The target was an N-acetyltransferase from Myxococcus, and the binder was a nanobody of 124 residues.

Target sequence: MMRPAEERDAPALARIYNQAMKPGIYAVPVNKPVTAEDRVAWLKRFQPPFGAWVYETPSGDVQGWCSLIPFAVRPSYPGIAEISAYVDETHRASGIGGLLLACLVSEARKRGLRSLVSLAFEKNVVSISGCLQAGFRPMALLPDVATFGDHFETVAWIQKDLLEEDPPALRHLLEKGSSSRGGAR

Starting nanobody: QVQLQESGGGLVQAGGSLRLSCAASGRTNDIFITGWFRQAPGKEREFVAAVLWGGSVTYYADSVKGRFTISRDNAKNTVFLQMNSLKPEDTAVYYCAGGNNLDEVPRPESYDYWGKGTQVTVSS

The predicted pose of the binder on its target:
Amino acid sequence: MMRPAEERDAPALARIYNQAMKPGIYAVPVNKPVTAEDRVAWLKRFQPPFGAWVYETPSGDVQGWCSLIPFAVRPSYPGIAEISAYVDETHRASGIGGLLLACLVSEARKRGLRSLVSLAFEKNVVSISGCLQAGFRPMALLPDVATFGDHFETVAWIQKDLLEEDPPALRHLLEKGSSSRGGAR
Amino acid sequence: QVQLQESGGGLVQAGGSLRLSCAASGRTNDIFITGWFRQAPGKEREFVAAVLWGGSVTYYADSVKGRFTISRDNAKNTVFLQMNSLKPEDTAVYYCAGGNNLDEVPRPESYDYWGKGTQVTVSS
């Protein structure tokens, strides 16, 4: 079940983000772990059209989260947002990543955005694959821009035009989300 | 629409080398992965190698590891296959392919665009 993130989710937001810092998975740079207090402060900074959402089980277990954040420091880019999405490491390959992306596309459209950007390490093949299946397309490579230990890594800029027709796999998830609370899938 | 054009095929003695090129034109941002497949007469098309758009992530079939190197020149929208230590069993038509499905890289179904192929013949 997707819902807006709340301050009570901050421990899960931090836990799942910190799992992504592992050096071998190329999801986020290795850095000092974030705290639940950091995530409370982070949640307070969201202004429309930006936001964060969690995937919560019926038992209240948060197993993933996603966000729409400003793409650049300039406030004049109101039609575009950068995405992030993270799945608890014990639940990866369970379809949650697709649900997070579907949520982002749905919420972005409700908020009048026209484009979404993912900035991913090029070696993060799992994240890039999910985005490509959701209709993101390559725009640019940013060579040697991200710090990673004692060297730099290349970031892929991949972007989805929200006005284009969605790929079948994403369209299926969006249709299930609009009608699927009561049924087995 | 993307067009893929192979070049560089030909006849070579066993132990020799060839370099294949695959030039992409049209809407090249429709492609995140570029691969090479080959097909010998009477055999199924088989995966050879692939490279992601950034050039640093590569995939190889076990039969070619250590002998073939795939690379990419993004300035020219061109992917290369350097084939060294060629064997008669490498004889095939080599096809360039492009697509966006990274889940099953060795499968031809993961690729939306295909070139016409270039013949490689390795004599013993």

Numbering runs sequentially along each chain and follows no antibody scheme. The site on the target combined a helix bearing Val125, Ile128, Ser129, Leu132 and Gln133, a strand from Arg137 to Leu141 with another around Ala156, and a loop carrying Glu122 and Lys123. All structures and outcomes here were computed, not measured, with each swap judged by how a model rated the predicted interface.

In the starting nanobody, Phe32 of CDR1 lay between the target's helix and strand, and Asp30 paired with target Arg137. CDR2 set Trp53 along the strand and Ser56 and Val57 against the loop, while CDR3 met the helix through Asn100, Leu102 and Asp103.

Round 1 combined N29Y and D30Q in CDR1 with S56N in CDR2, and predicted affinity was lower. Asn29 had only grazed the strand, but Asp30 had made a salt bridge to target Arg137, and Ser56 a hydrogen bond to target Glu122. The variant could not be placed reliably. Losing the charge pair may have mattered, though no swap could be singled out.

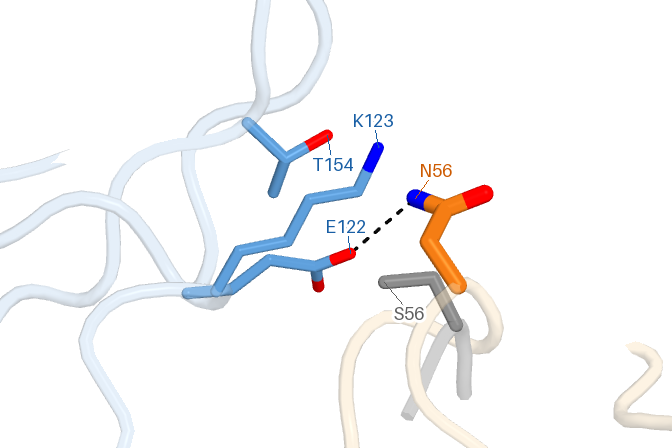
S56N near target Glu122, Lys123 and Thr154, with the old side chain in gray, the new one in orange and target residues in blue. Each close-up shows one of several predicted models, with close polar atoms joined by dashes; some don't hold up in repeat predictions, and the text doesn't count them.

Round 2 made F32Y in CDR1, which was predicted to strengthen binding greatly. Like phenylalanine, tyrosine rested against target Ile128, Leu132 and Pro138, so its own contacts did not explain the gain. Elsewhere, binder Asn29 settled on Pro138 and the Leu102 backbone gained a hydrogen bond to target Ser129, while CDR2 lost some packing. The swap was carried forward.

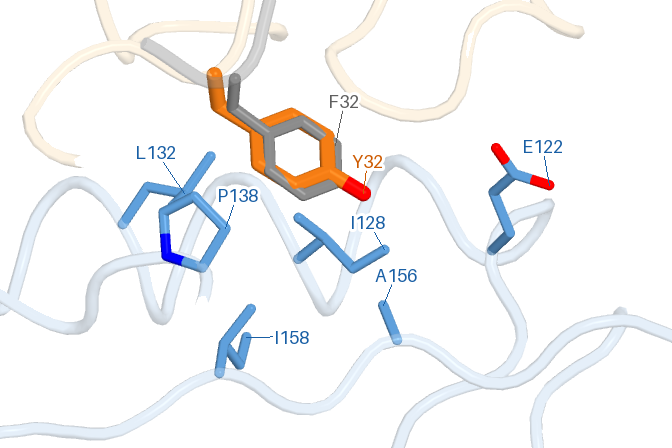
F32Y among target Ile128, Leu132 and Pro138.

In round 3, W53G in CDR2 gave a far lower predicted affinity than the best design so far. The indole had covered target Pro138, Ala140 and Leu141, whereas glycine scarcely reached the target. A new backbone hydrogen bond from binder Gly54 to Glu122 apparently could not replace that nonpolar cover.

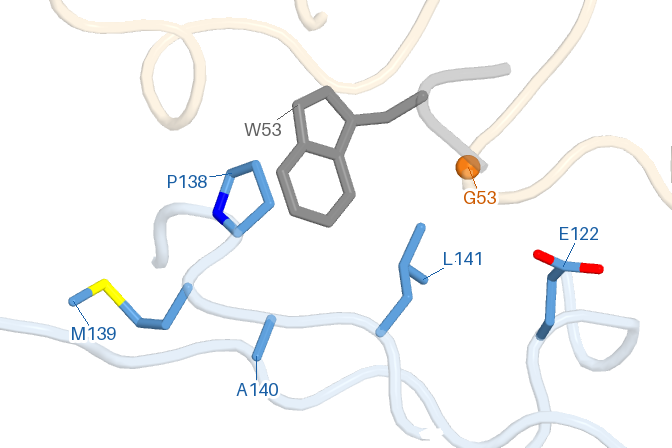
W53G beside target Glu122 and Pro138 through Leu141.

Round 4 tried G55I in the same loop and was predicted to impair binding severely. Both residues merely brushed target Glu122, but CDR3 lost hydrogen bonds from the Leu102 backbone to target Ser129 and from Asp103 to target Gln133. Glycine permits backbone angles that a branched residue resists, so isoleucine may have strained the loop and shifted the binder.

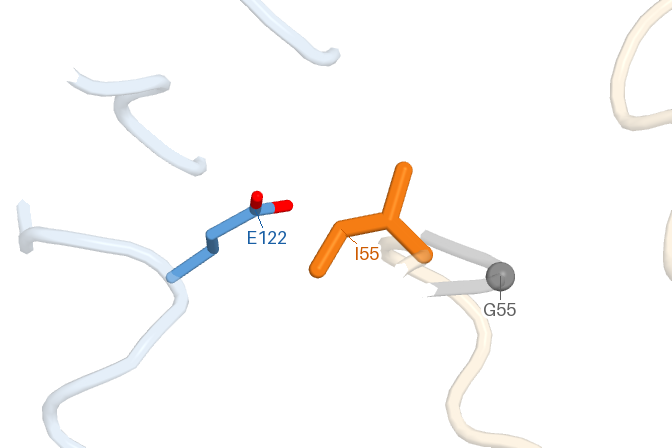
G55I next to target Glu122.

With G55A, in round 5, the nanobody was predicted to bind more weakly. The methyl group leaned on target Glu122, yet the binder's Leu102 backbone again lost its bond to Ser129. That even alanine carried a cost suggested that backbone freedom mattered more here than added contact.

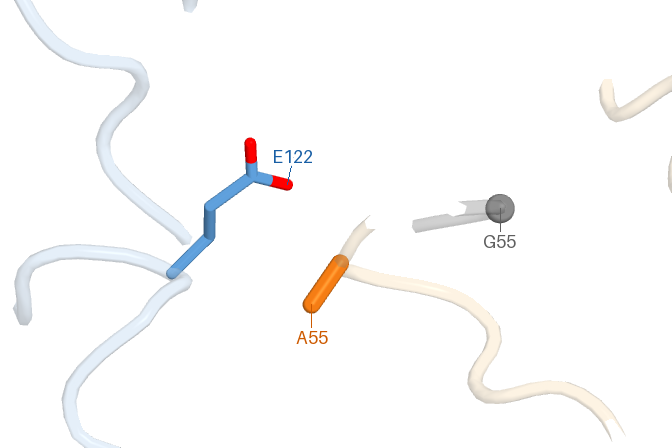
G55A near target Glu122, with the old binder laid onto the new pose.

Round 6 introduced Y32V, and predicted affinity fell. Valine still touched target Leu132 and Pro138 but no longer met Ile128, and a salt bridge from binder Arg27 to target Glu164 was among the other losses. A short side chain seemed less able than an aromatic ring to span helix and strand.

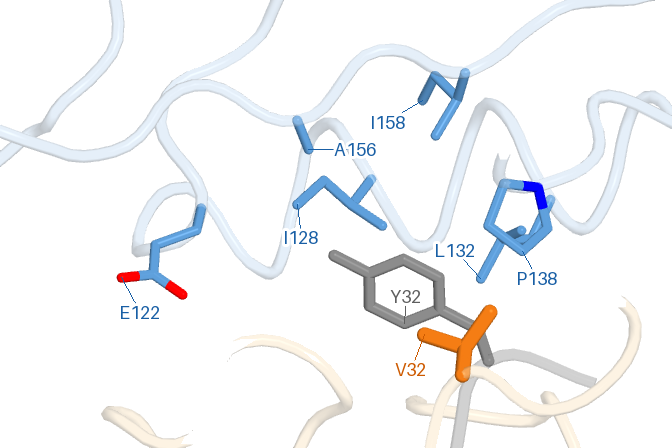
Y32V with target Ile128, Leu132 and Pro138.

The swap in round 7, I31G in CDR1, was predicted to weaken binding. Ile31 had only skimmed target Pro138, and glycine made no lasting contact. Some packing appeared elsewhere, but binder Asn29 left Pro138 and the Leu102 backbone lost its bond to target Ser129. The isoleucine may have helped mainly by holding its loop in shape.

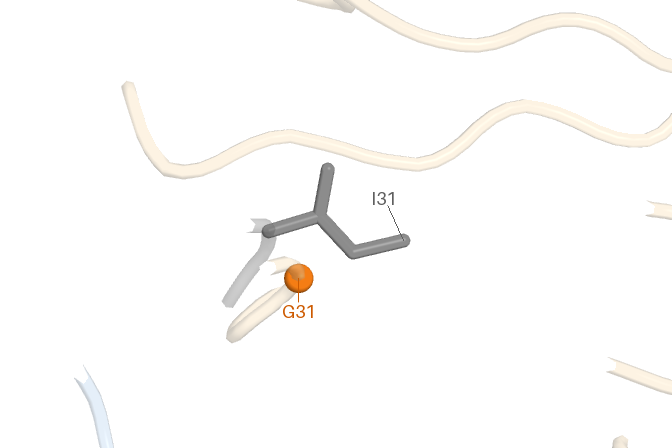
I31G, with no target residue close enough to be drawn.

Round 8 placed N100L in CDR3, and predicted affinity was higher. Asparagine had hovered at the edge of target Ser129, Leu132 and Gln133, while leucine lay against Arg137, whose long hydrocarbon stem can make a good nonpolar partner. Binder Trp53 and Val57 also regained contact with target Met139 and Lys123, respectively, although the Leu102 backbone bond was lost. The variant carrying F32Y and N100L became the best design so far.

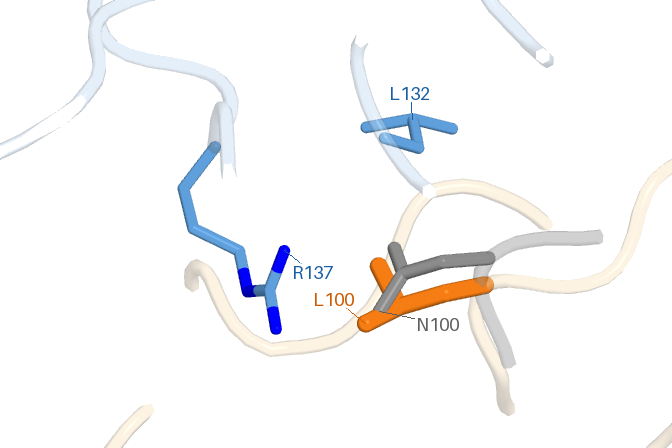
N100L beside target Leu132 and Arg137.

Round 9 brought together I31V, G54A and V57I, leaving predicted affinity about the same. Ala54 fitted against target Glu122 and Leu141, which glycine had hardly touched. Val31 remained peripheral, and Ile57 met target Lys123 and Val125 as valine had. The added packing brought no net benefit in this combination, which was not kept.

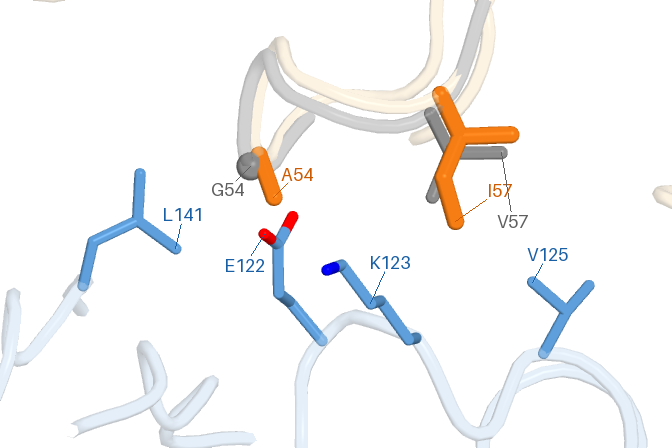
V57I and G54A with target Glu122, Lys123, Val125 and Leu141.

In round 10, E104S in CDR3 made little difference to predicted binding. Neither glutamate nor serine held a steady contact with the target, which probably explained why the charge was dispensable. Glu104 stayed.

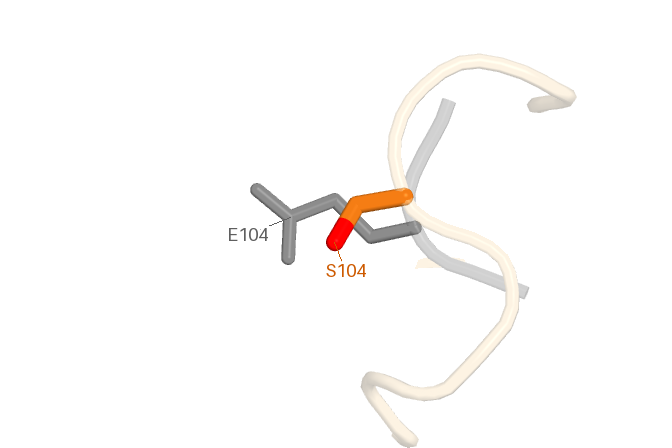
E104S, with no target residue near enough to show.

Round 11 combined D30S, I31F and G55A and was predicted to impair binding. Serine gave up the salt bridge to target Arg137, Phe31 remained at the fringe of Pro138, and Ala55 had no stable partner. G55A had been unfavorable alone, so the decline could not be assigned simply to the missing charge.

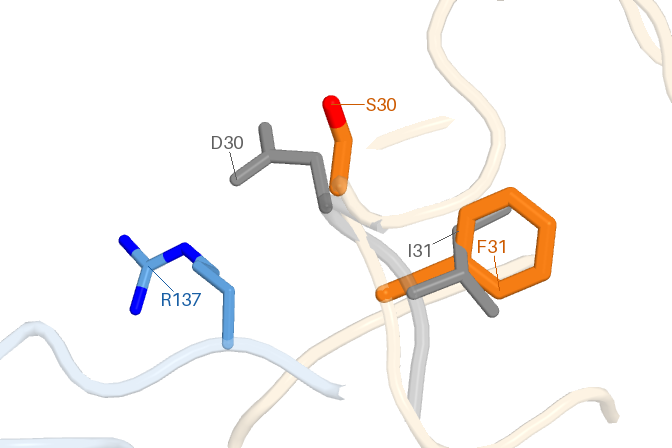
D30S and I31F near target Arg137.

After W53L, in round 12, predicted affinity was essentially unchanged. Leucine retained contact with target Pro138 and Leu141 while releasing Met139 and Ala140. Set beside the glycine result, this suggested that nonpolar bulk over Pro138 and Leu141 mattered more than the whole indole. The best design so far kept its tryptophan.

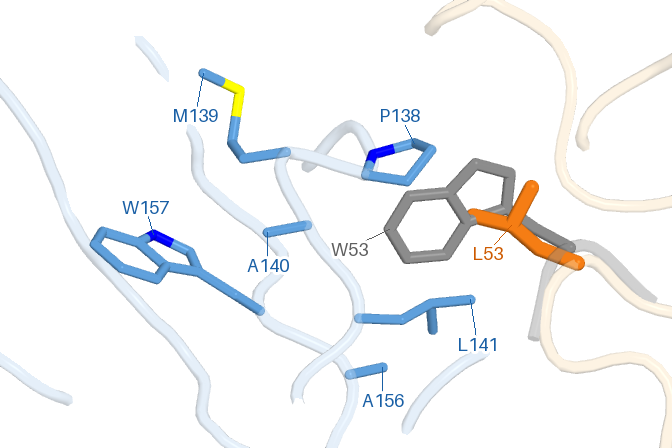
W53L beside target Pro138 through Leu141, Ala156 and Trp157.

The round 13 variant, with G54R, L100Y and L102R, was predicted to bind far more weakly. Gly54 had sat just off target Glu122 and Leu141, Leu100 against Arg137, and Leu102 against Val125, Ser129 and Leu132. No dependable arrangement of the new complex emerged. Arginine would plausibly suit that largely nonpolar helix face poorly, but any of the larger side chains could have contributed.

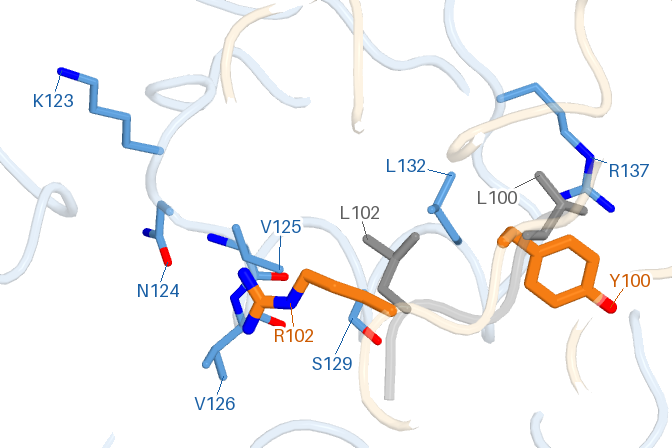
L100Y and L102R near target Val125, Ser129, Leu132 and Arg137, with the variant laid onto the earlier design's pose.

Round 14 made I31V, Y32F and N100L's reversal, L100N, and predicted affinity dropped sharply. This undid both retained swaps, removing the leucine that had met target Arg137 and changing the ring over Ile128, Leu132 and Pro138. The binder's placement became too uncertain to read contacts from. A loss was consistent with returning almost to the starting sequence, though the share of each swap was unknown.

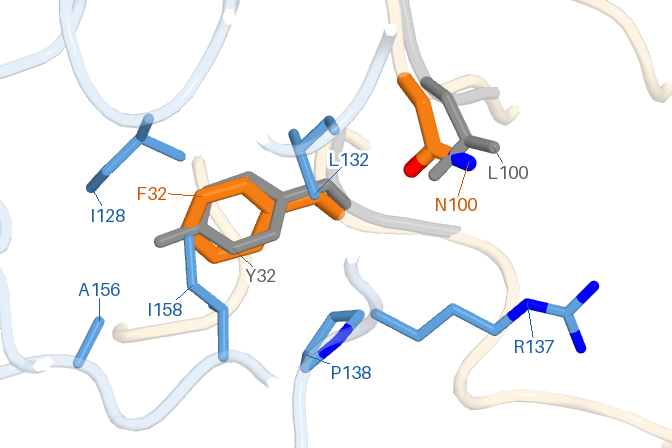
Y32F and L100N with target Ile128, Leu132, Arg137 and Pro138.

Round 15 made Y32F, G54A and D103Q, which together were predicted to improve binding. Phe32 kept the ring's packing partners, while Gln103 gave up aspartate's hydrogen bond to target Ser129. Ala54 nestled against target Glu122 and Leu141, and the backbones of binder Trp53, Ala54 and Gly55 all gained hydrogen bonds to Glu122. Trp53 also reached target Ala156. Backbone amides can cradle a carboxylate, which may have underlain the gain, but G54A had also appeared in an unimproved combination and could not take sole credit. All three swaps were kept.

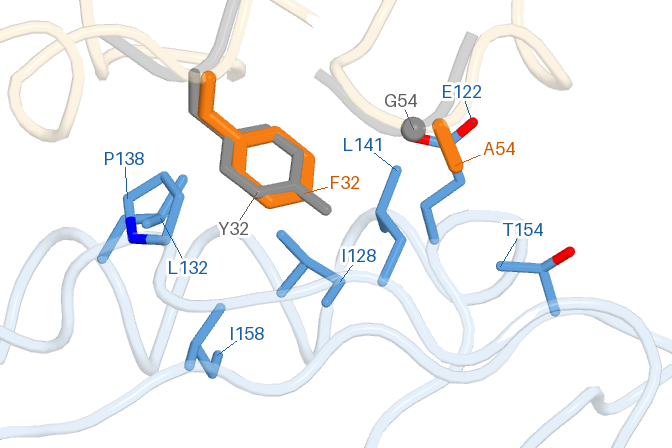
Y32F and G54A among target Glu122, Ile128, Leu132, Pro138 and Leu141.

In round 16, L100S was predicted to weaken binding greatly. Leucine had rested on target Arg137, and with serine the complex had no trustworthy pose. Serine probably offered too little nonpolar surface to take over that role, and the swap was discarded.

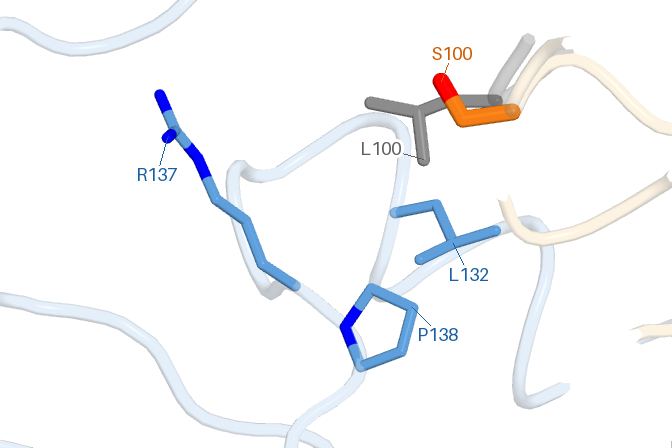
L100S near target Leu132, Arg137 and Pro138.

The best design overall came from round 15. It differed from the start by G54A, N100L and D103Q, position 32 having returned to phenylalanine. Its interface was modelled with confidence, and its predicted affinity was far higher than that of the starting nanobody.

Final sequence: QVQLQESGGGLVQAGGSLRLSCAASGRTNDIFITGWFRQAPGKEREFVAAVLWAGSVTYYADSVKGRFTISRDNAKNTVFLQMNSLKPEDTAVYYCAGGLNLQEVPRPESYDYWGKGTQVTVSS

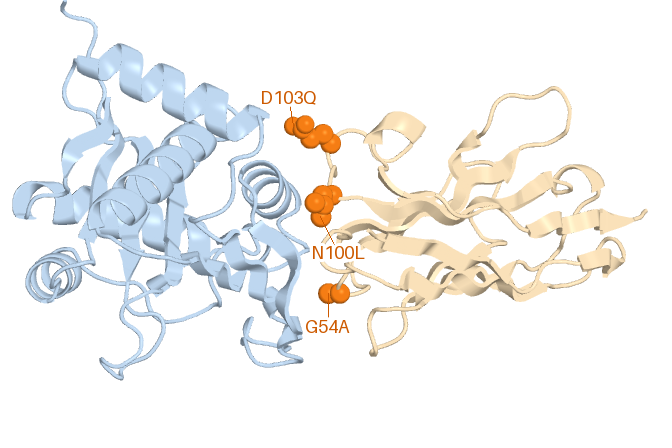
The final complex, with the target in pale blue, the binder in pale orange and side chains that differ from the start as orange spheres.

For this target, the predictions favored nonpolar cover over the helix and strand, flanked by polar anchors. Binder position 32 did best with an aromatic ring across target Ile128, Leu132 and Pro138. Tyrosine was much preferred in the only direct comparison, although phenylalanine served in the final design. Position 53 called for a large hydrophobic residue, tryptophan or leucine, over target Pro138 and Leu141, and position 100 for leucine against target Arg137. Binder Leu102 on the helix and Asp30 opposite Arg137 looked worth keeping, though neither was changed alone.

Around target Glu122, the favored binder had a compact Ala54, Gly55 and Ser56 turn that offered backbone hydrogen bonds and a serine hydroxyl. The predictions argued against adding a side chain at binder position 55, cutting position 31 or 53 down to glycine, or shrinking position 32 to valine or position 100 to serine.